Student: The target is a bacterial cupin type-2 domain-containing protein: MTKNHFPAAEAETVDAGGGLTRKVGAYNDNLMCVEVSFETGTVAALHSHPHEQITYVVSGRFEFTVGEATYTVGPGDSLYKEPNIVHGATCLEAGVLIDMFTPHREDFL

The starting nanobody, numbered sequentially along its chain, is: EVQLVESGGGVVQPGGSLRLSCAASGFTIKSYVMYWYRQAAGIERELIARIGPMGITKYVDSVKGRFTISRDNSENTMYLQMNSLRAEDTGLYYCAAKLARYYGSTDIDYWGQGTLVTVSS

Structure prediction before any mutation:
């Protein structure tokens, strides 16, 4: 039976390290939606992974590094991150991102 | 200070069962991927089972259907139920923990000291 509805009340807030918390939203083998909360000043260190990723900014303000480029982003902005691209972020004003991965992040499950 | 302490190892006949426990102190396992590894004599330590923070499990083929990994966050403890044990299951069994980080290192954060399982007639 395919699960189509992932109520927010059922999503558990999980310590994601480094001053971040996350909630896993909808997912299957190929797609995953994750809500990530940042406090002001939090740094997501440069890293890479094989997952393709979109980041959508719900609230706050962030400086993202994607490859060699840097972007300051705020609510409504989005970023595309190709597989294995080095990326990171600094939270300038506390906020929430929605990250979407393909395939899903197994380590979150 | 952080510790993972395995228990439940021992000597058992082929076809028998053992239940291993991994008790954590100094941190809460809730946000961690928890692992069981084993090491037979003369062989590198191998991953045999894992359980993530949402309870999703994976096993290597050689133990599927015989071993069951589980976690109890309220007791801060992970378990490995081993059924239908075989001689090749003999080895030192380690638990390990890795914070399911959004970014950063993929290395294991904490290792236990191991508990010996001997399957012999």
């Amino acid at each position: 039976m395919t699960k189509n509805h992932f109520p927010a009340a059922e999503a558990e807030t999980v310590d994601a390290g480094g001053g971040l918390t996350r909630k896993v939203g909808a997912y299957n083998d190929n797609l995953m939606c994750v809500e990530v909360s940042f406090e002001t000043g939090t740094v997501a260190a440069l890293h890479s992974h094989p997952h393709e990723q979109i980041t959508y900014v719900v609230s706050g303000r962030f400086e993202f590094t994607v490859g060699e480029a840097t972007y300051t982003v705020g609510p409504g902005d989005s970023l595309y991150k190709e597989p294995n691209i080095v990326h990171g972020a600094t939270c300038l004003e506390a906020g929430v991102l929605i990250d979407m991965f393909t395939p899903h992040r197994e380590d979150f499950l | 200070e952080v510790q993972l302490v395995e228990s439940g190892g021992g000597v058992v006949q082929p076809g028998g069962s053992l239940r291993l426990s991994c008790a954590a102190s100094g941190f809460t396992i809730k946000s961690y991927v928890m692992y069981w590894y084993r090491q037979a004599a003369g062989i590198e330590r191998e991953l045999i089972a894992r359980i993530g923070p949402m309870g999703i499990t994976k096993y290597v083929d050689s133990v599927k259907g015989r071993f069951t990994i589980s976690r109890d966050n309220s007791e801060n403890t992970m378990y490995l139920q081993m059924n239908s044990l075989r001689a090749e299951d003999t080895g030192l069994y380690y638990c390990a923990a890795k914070l399911a980080r959004y970014y950063g290192s993929t290395d294991i954060d904490y290792w236990g000291q191991g508990t010996l399982v001997t399957v012999s007639s």

All structures and binding changes here are computed predictions, not measurements.

In which direction does p.Ala100Asp shift affinity for the target?

Tutor: Sharply downward, the prediction says. The binder's Ala100, in CDR3, hydrogen-bonds through its backbone to target Arg22. Aspartate might seem a natural partner for arginine, but the mutant has no reliable bound pose. The site may lack room for a larger, charged side chain.

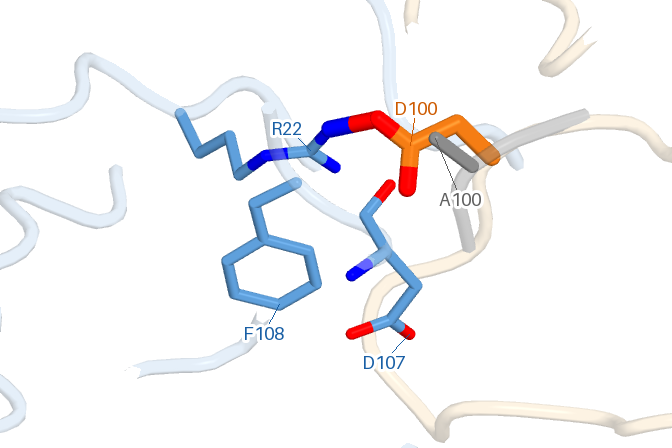
The p.Ala100Asp edit, with the old side chain gray, the new one orange, and target Arg22, Asp107 and Phe108 blue. The close-ups each come from a single predicted structure, whose polar contacts are dashed; the text follows the consensus of the predictions, so the two can differ.

Student: Is the p.Met54Arg mutant worth pursuing for binding?

Tutor: No, it is predicted to bind worse than the start. Met54, in the binder's CDR2, rests against target Val24 and Leu109 and shares a backbone hydrogen bond with the latter. The mutant cannot be placed with confidence, plausibly because a charged group suits this hydrophobic patch poorly.

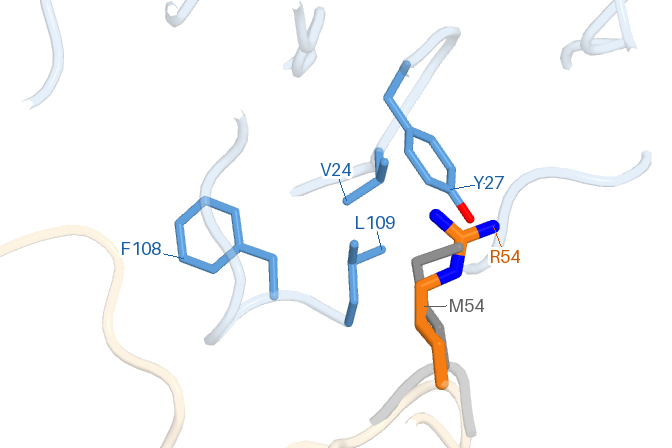
The p.Met54Arg edit beside target Val24, Tyr27, Phe108 and Leu109.

Student: Does p.Tyr102Arg reduce the binder's affinity?

Tutor: No, predicted affinity seems steady. In CDR3, Tyr102 lies against target Leu20, Val36, Phe101 and Phe108 and hydrogen-bonds to Asp99. Arginine keeps the contacts with target Leu20 and Val36 and a backbone bond to Ala16, and forms a salt bridge with Asp99. However, it nears the like charge of target Lys81, and binder Lys30 loses its salt bridge to target Glu12. Gains and losses may cancel, and tyrosine stays.

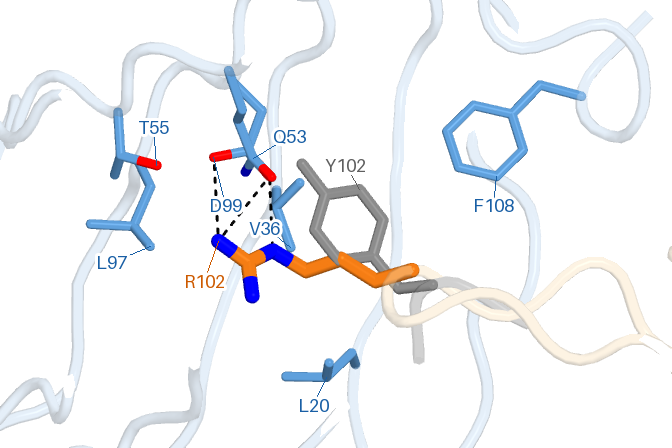
The p.Tyr102Arg edit among target residues including Leu20, Val36, Asp99 and Phe108.

Student: Would p.Arg101Asn make a stronger or a weaker candidate?

Tutor: Neither; it is modelled as equivalent to the start. This CDR3 residue hydrogen-bonds to target Arg105 through its backbone, and asparagine does the same, which probably explains why the side chain matters little.

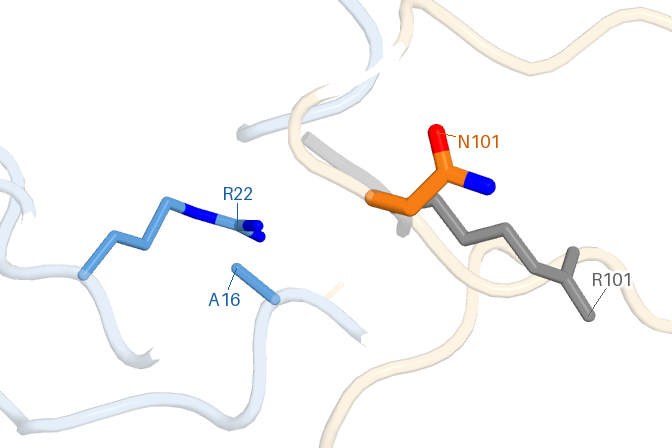
The p.Arg101Asn edit with target Ala16 and Arg22.

Student: Which way does p.Tyr103Phe move affinity?

Tutor: Neither way; computed affinity is about the same. Removing the hydroxyl from this CDR3 residue costs a hydrogen bond to the backbone of target Val43, while the ring still meets target Leu20, Ala44 and His47. That bond appears dispensable, and the start remains the running best.

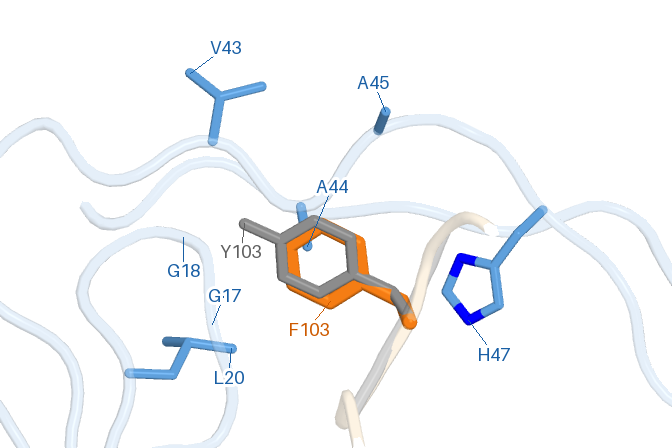
The p.Tyr103Phe edit near target Leu20, Val43, Ala44 and His47.

Student: Is p.Ile56Leu worth pursuing?

Tutor: Yes, it is predicted to bind better. In CDR2, Ile56 touches target Leu109 and makes a backbone hydrogen bond with it. Leucine preserves both interactions and also reaches target Glu106. Moving the branch one carbon outward may let the same hydrophobic bulk fit more closely. This mutant becomes the running best.

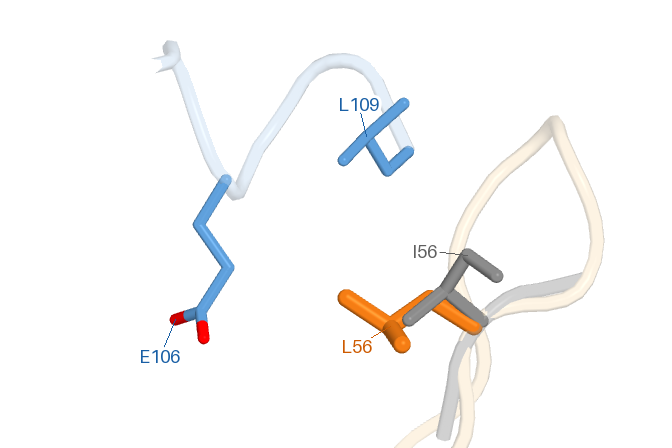
The p.Ile56Leu edit beside target Glu106 and Leu109.

Student: With that carried forward, does p.Tyr103Val reduce affinity?

Tutor: No, predicted affinity increases. Valine retains contact with target Ala44 and His47 but gives up Leu20. Next door, binder Tyr102 gains target Ala44 and loses Phe108. A compact side chain may let the loop settle better, though the contacts alone do not clearly explain the gain. The edit joins p.Ile56Leu in the running best.

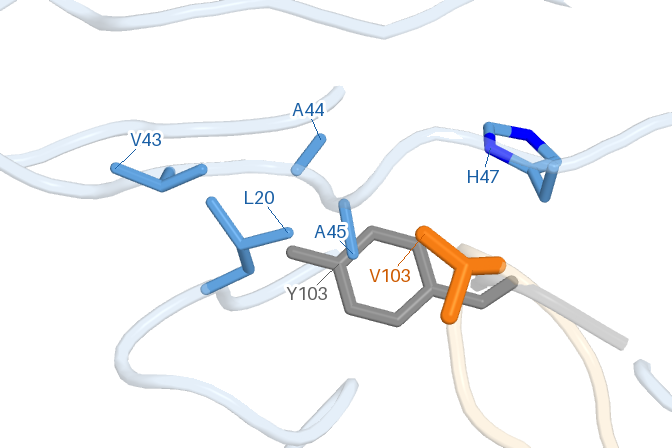
The p.Tyr103Val edit with target Leu20, Val43, Ala44, Ala45 and His47.

Student: Would the p.Ser31Leu mutant be stronger or weaker?

Tutor: Much weaker than the running best, by prediction. Ser31, in CDR1, sits against target Asp15 and hydrogen-bonds to its backbone. Leucine has no hydroxyl to offer and touches target Val14 instead. The backbone bond between binder Tyr102 and target Ala16 also disappears, suggesting that the small polar residue helps align the binder along this target strand.

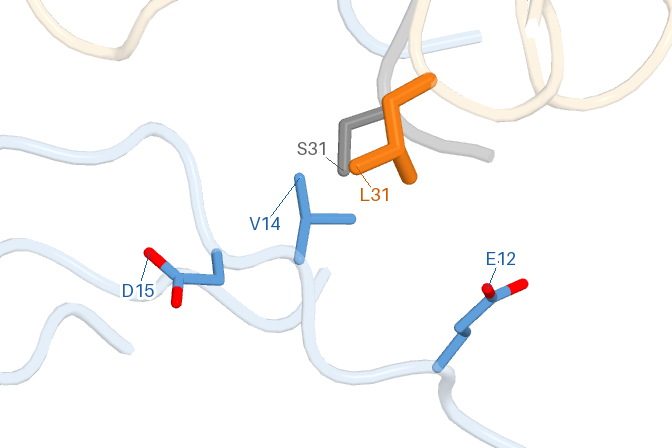
The p.Ser31Leu edit near target Glu12, Val14 and Asp15.

Student: On the current running best, which way does p.Ala100Asp shift affinity?

Tutor: Steeply downward again in the prediction. Alanine still makes its backbone bond to target Arg22, whereas aspartate leaves no trustworthy pose. The same result in both backgrounds suggests a local mismatch that the retained edits do not relieve.

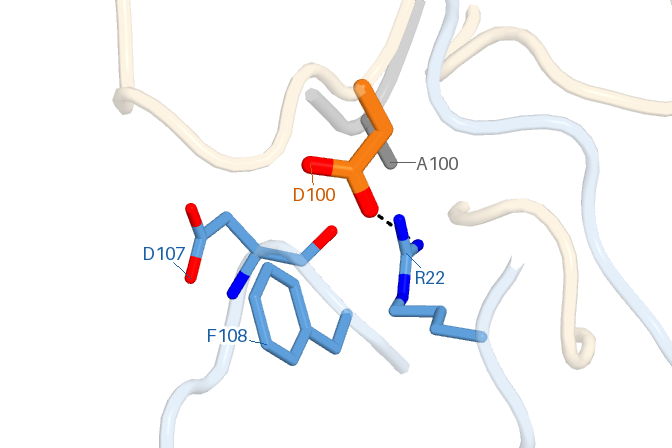
The p.Ala100Asp edit beside target Arg22, Asp107 and Phe108.

Student: Is there a case for pursuing p.Met54Asp?

Tutor: No, it is expected to bind far worse. In the running best, Met54 nestles against target Val24, Tyr27 and Leu109; with aspartate, the binder's placement is uncertain. Since both charges fare badly here, the likely need is for a nonpolar side chain long enough to cover the patch.

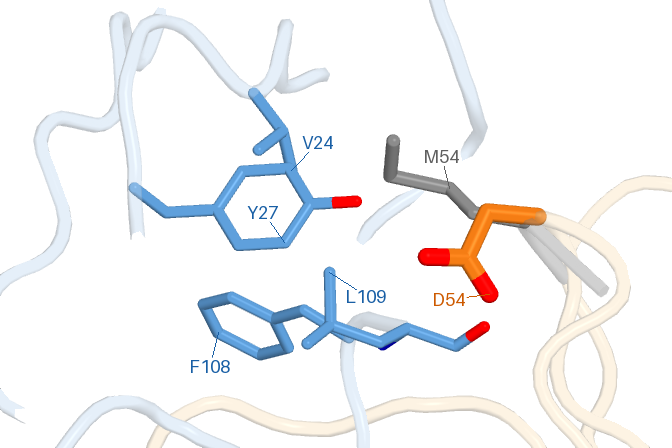
The p.Met54Asp mutant laid onto the earlier design's pose, with target Val24, Tyr27, Phe108 and Leu109.

Student: Does p.Arg50Tyr lower affinity?

Tutor: Yes, modelled affinity falls a long way. Arg50, in CDR2, only grazes target Glu106 and Asp107 in the running best, and the mutant has no dependable pose. Such light contact does not explain so large a loss. Perhaps the positive charge complements that acidic stretch, or a rigid ring fits poorly.

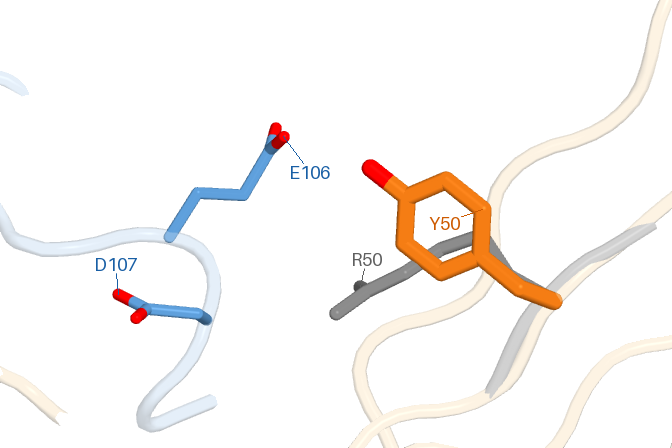
The p.Arg50Tyr mutant laid onto the earlier design's pose, with target Glu106 and Asp107.

Student: Is p.Pro53Ser a stronger or a weaker candidate?

Tutor: Far weaker, the prediction suggests. The ring of Pro53, in CDR2, leans on target Phe108 and Leu109. With serine, no convincing bound arrangement emerges. Proline supplies both a nonpolar surface and a restrained backbone, and losing either could unsettle the loop.

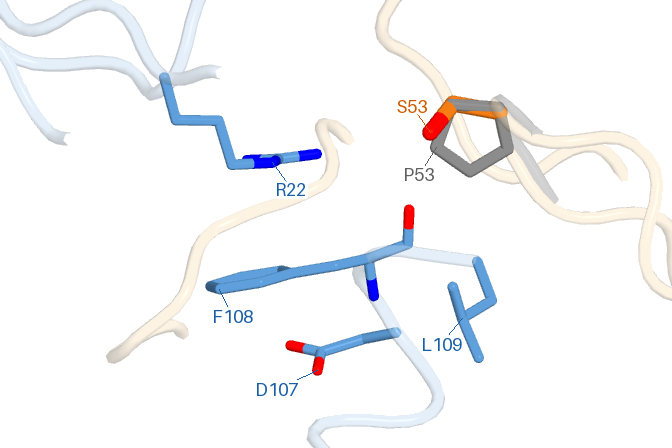
The p.Pro53Ser mutant laid onto the earlier design's pose, with target Arg22, Asp107, Phe108 and Leu109.

Student: In which direction does p.Val33Lys take affinity?

Tutor: Downward; affinity is predicted to drop. Val33, in CDR1, fits against target Asp107, but lysine merely brushes that residue and forms no salt bridge. Despite some new contacts elsewhere, binder Pro53 loses target Phe108 and Leu109, and binder Arg101 loses its bond to target Arg105. The longer side chain seems to displace its neighbours.

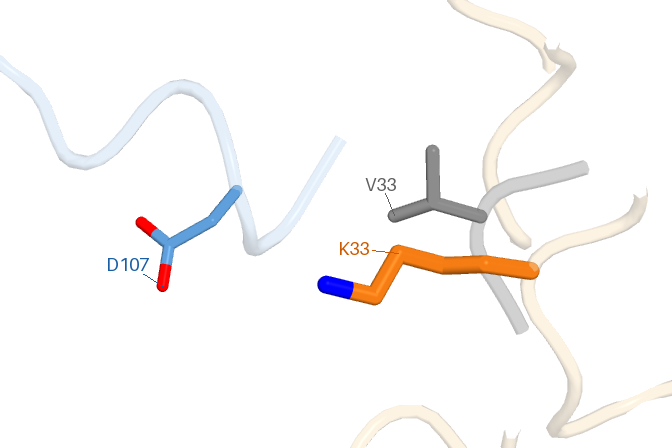
The p.Val33Lys edit beside target Asp107.

Student: Is the p.Gly104Pro mutant worth taking further?

Tutor: Yes, its computed binding is better. Gly104, in CDR3, hardly reaches target Arg105 and Asp107, whereas proline lays its ring against target His47, His49 and Arg105. Binder Pro53 loses contact with target Leu109, but the added packing, and perhaps a stiffer CDR3, appear to outweigh that. The running best now carries p.Gly104Pro too.

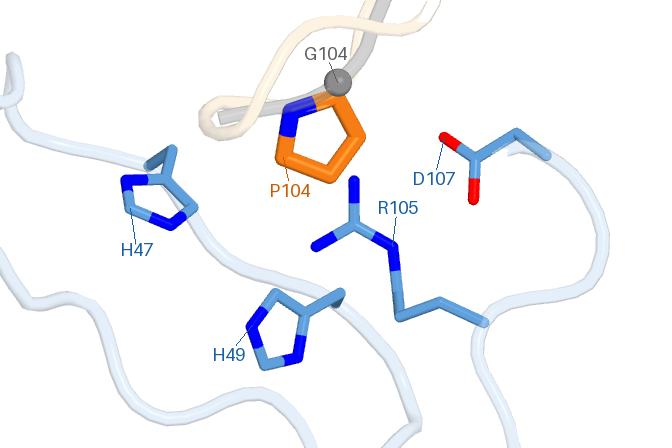
The p.Gly104Pro edit with target His47, His49, Arg105 and Asp107.

Student: Does p.Arg101Lys cost any affinity?

Tutor: No, affinity looks steady in the prediction. Lysine keeps the backbone bond to target Arg105 and adds a contact with target Ala16, to no evident benefit. As with asparagine, the backbone seems to be what counts. Arginine stays.

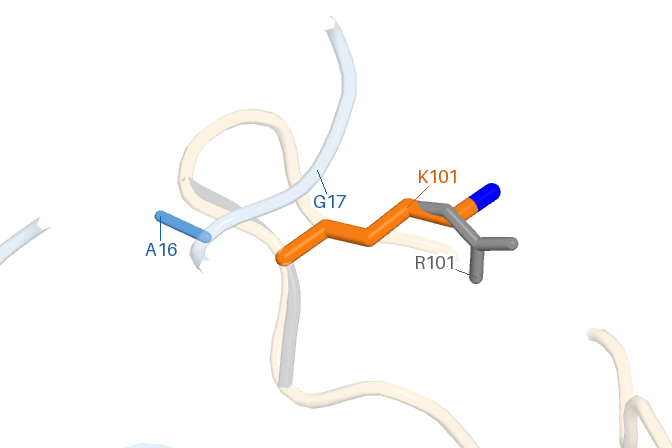
The p.Arg101Lys edit near target Ala16 and Gly17.

Student: Would p.Ala100His strengthen or weaken the candidate?

Tutor: It is predicted to weaken it greatly. Histidine keeps the backbone bond to target Arg22 and adds packing and hydrogen bonds with target Arg22, Asp107 and Phe108. Meanwhile, binder Ser31 loses its hold on target Asp15, and binder Val33 parts from target Asp107. The extra bulk may push CDR1 away. Together with aspartate, this points to a size limit, and shows that more local contacts need not mean a better interface.

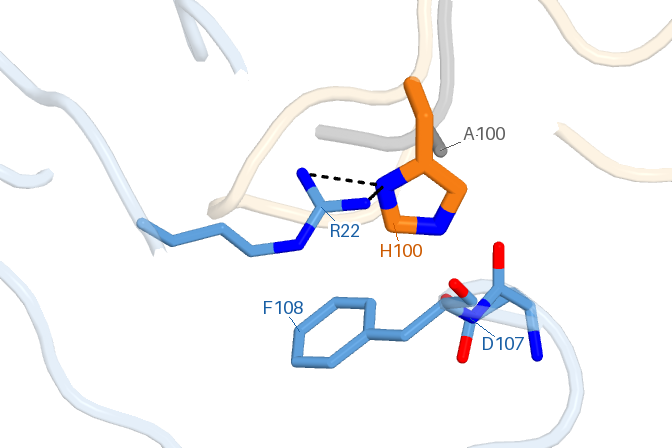
The p.Ala100His edit among target Arg22, Asp107 and Phe108.

Student: Which way does affinity go with p.Leu99Trp?

Tutor: Neither way; it is expected to stay about level. Leu99, in CDR3, touches target Asp15. Tryptophan does too, while also bonding to that residue's backbone and reaching target Gly17. Binder Ser31 loses its packing against Asp15, so this may be an even trade. The edit is not kept.

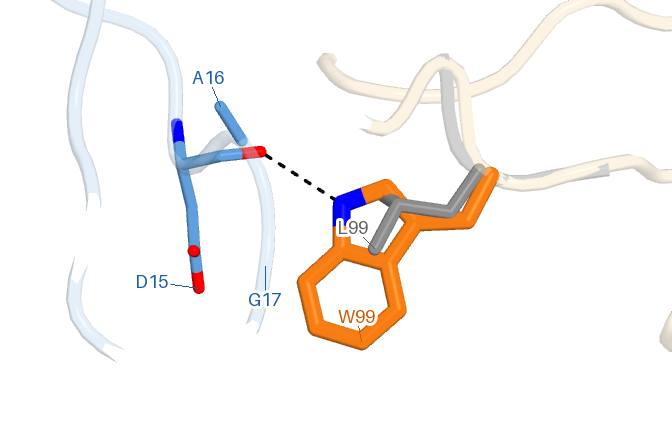
The p.Leu99Trp edit beside target Asp15, Ala16 and Gly17.

Student: Does p.Lys30Met merit pursuing?

Tutor: Not for binding, which is predicted to be essentially unchanged. In the running best, this CDR1 lysine only skims target Glu12, Thr13 and Val14, as does methionine. The starting salt bridge to Glu12 is already absent, so removing the charge probably costs little.

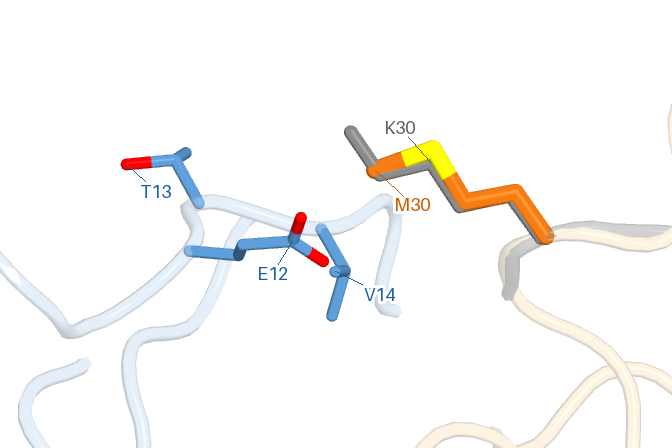
The p.Lys30Met edit near target Glu12, Thr13 and Val14.

Student: Which design comes out best overall?

Tutor: The one carrying p.Ile56Leu, p.Tyr103Val and p.Gly104Pro. It is predicted to bind far better than the start, with a confidently modelled interface. Its sequence is: EVQLVESGGGVVQPGGSLRLSCAASGFTIKSYVMYWYRQAAGIERELIARIGPMGLTKYVDSVKGRFTISRDNSENTMYLQMNSLRAEDTGLYYCAAKLARYVPSTDIDYWGQGTLVTVSS

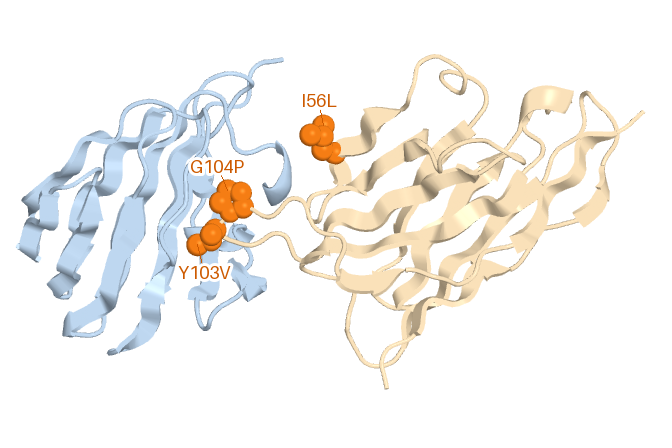
The whole final complex, with the target pale blue, the binder pale orange, and side chains that differ from the start as orange spheres.

Student: What does this target want from a binder?

Tutor: The predictions favor a CDR2 that grips the end of the target chain. Binder Met54, Gly55 and Leu56 make backbone bonds to target Leu109, while Pro53, Met54 and Leu56 supply nonpolar packing. Binder Arg50 and Lys58 meet target Glu106 with a hydrogen bond and a salt bridge respectively, though no edit tests Lys58.

In CDR3, they favor a small Ala100 by target Arg22, and compact Val103 and Pro104 around target His47. Binder position 102 accepts tyrosine or arginine, both able to lie along target Leu20 and Val36 while offering a polar tip to Asp99. In CDR1, they favor a small hydrogen-bonding Ser31 at target Asp15 and a short Val33 at target Asp107. Binder positions 30, 99 and 101 tolerate the substitutions tried.

The predictions argue against charge at binder position 54, added bulk at 31, 33 or 100, serine in place of Pro53, and tyrosine in place of Arg50. A nearby opposite charge on the target is not enough reason to add a charged side chain, which also has to fit without disturbing the other loops.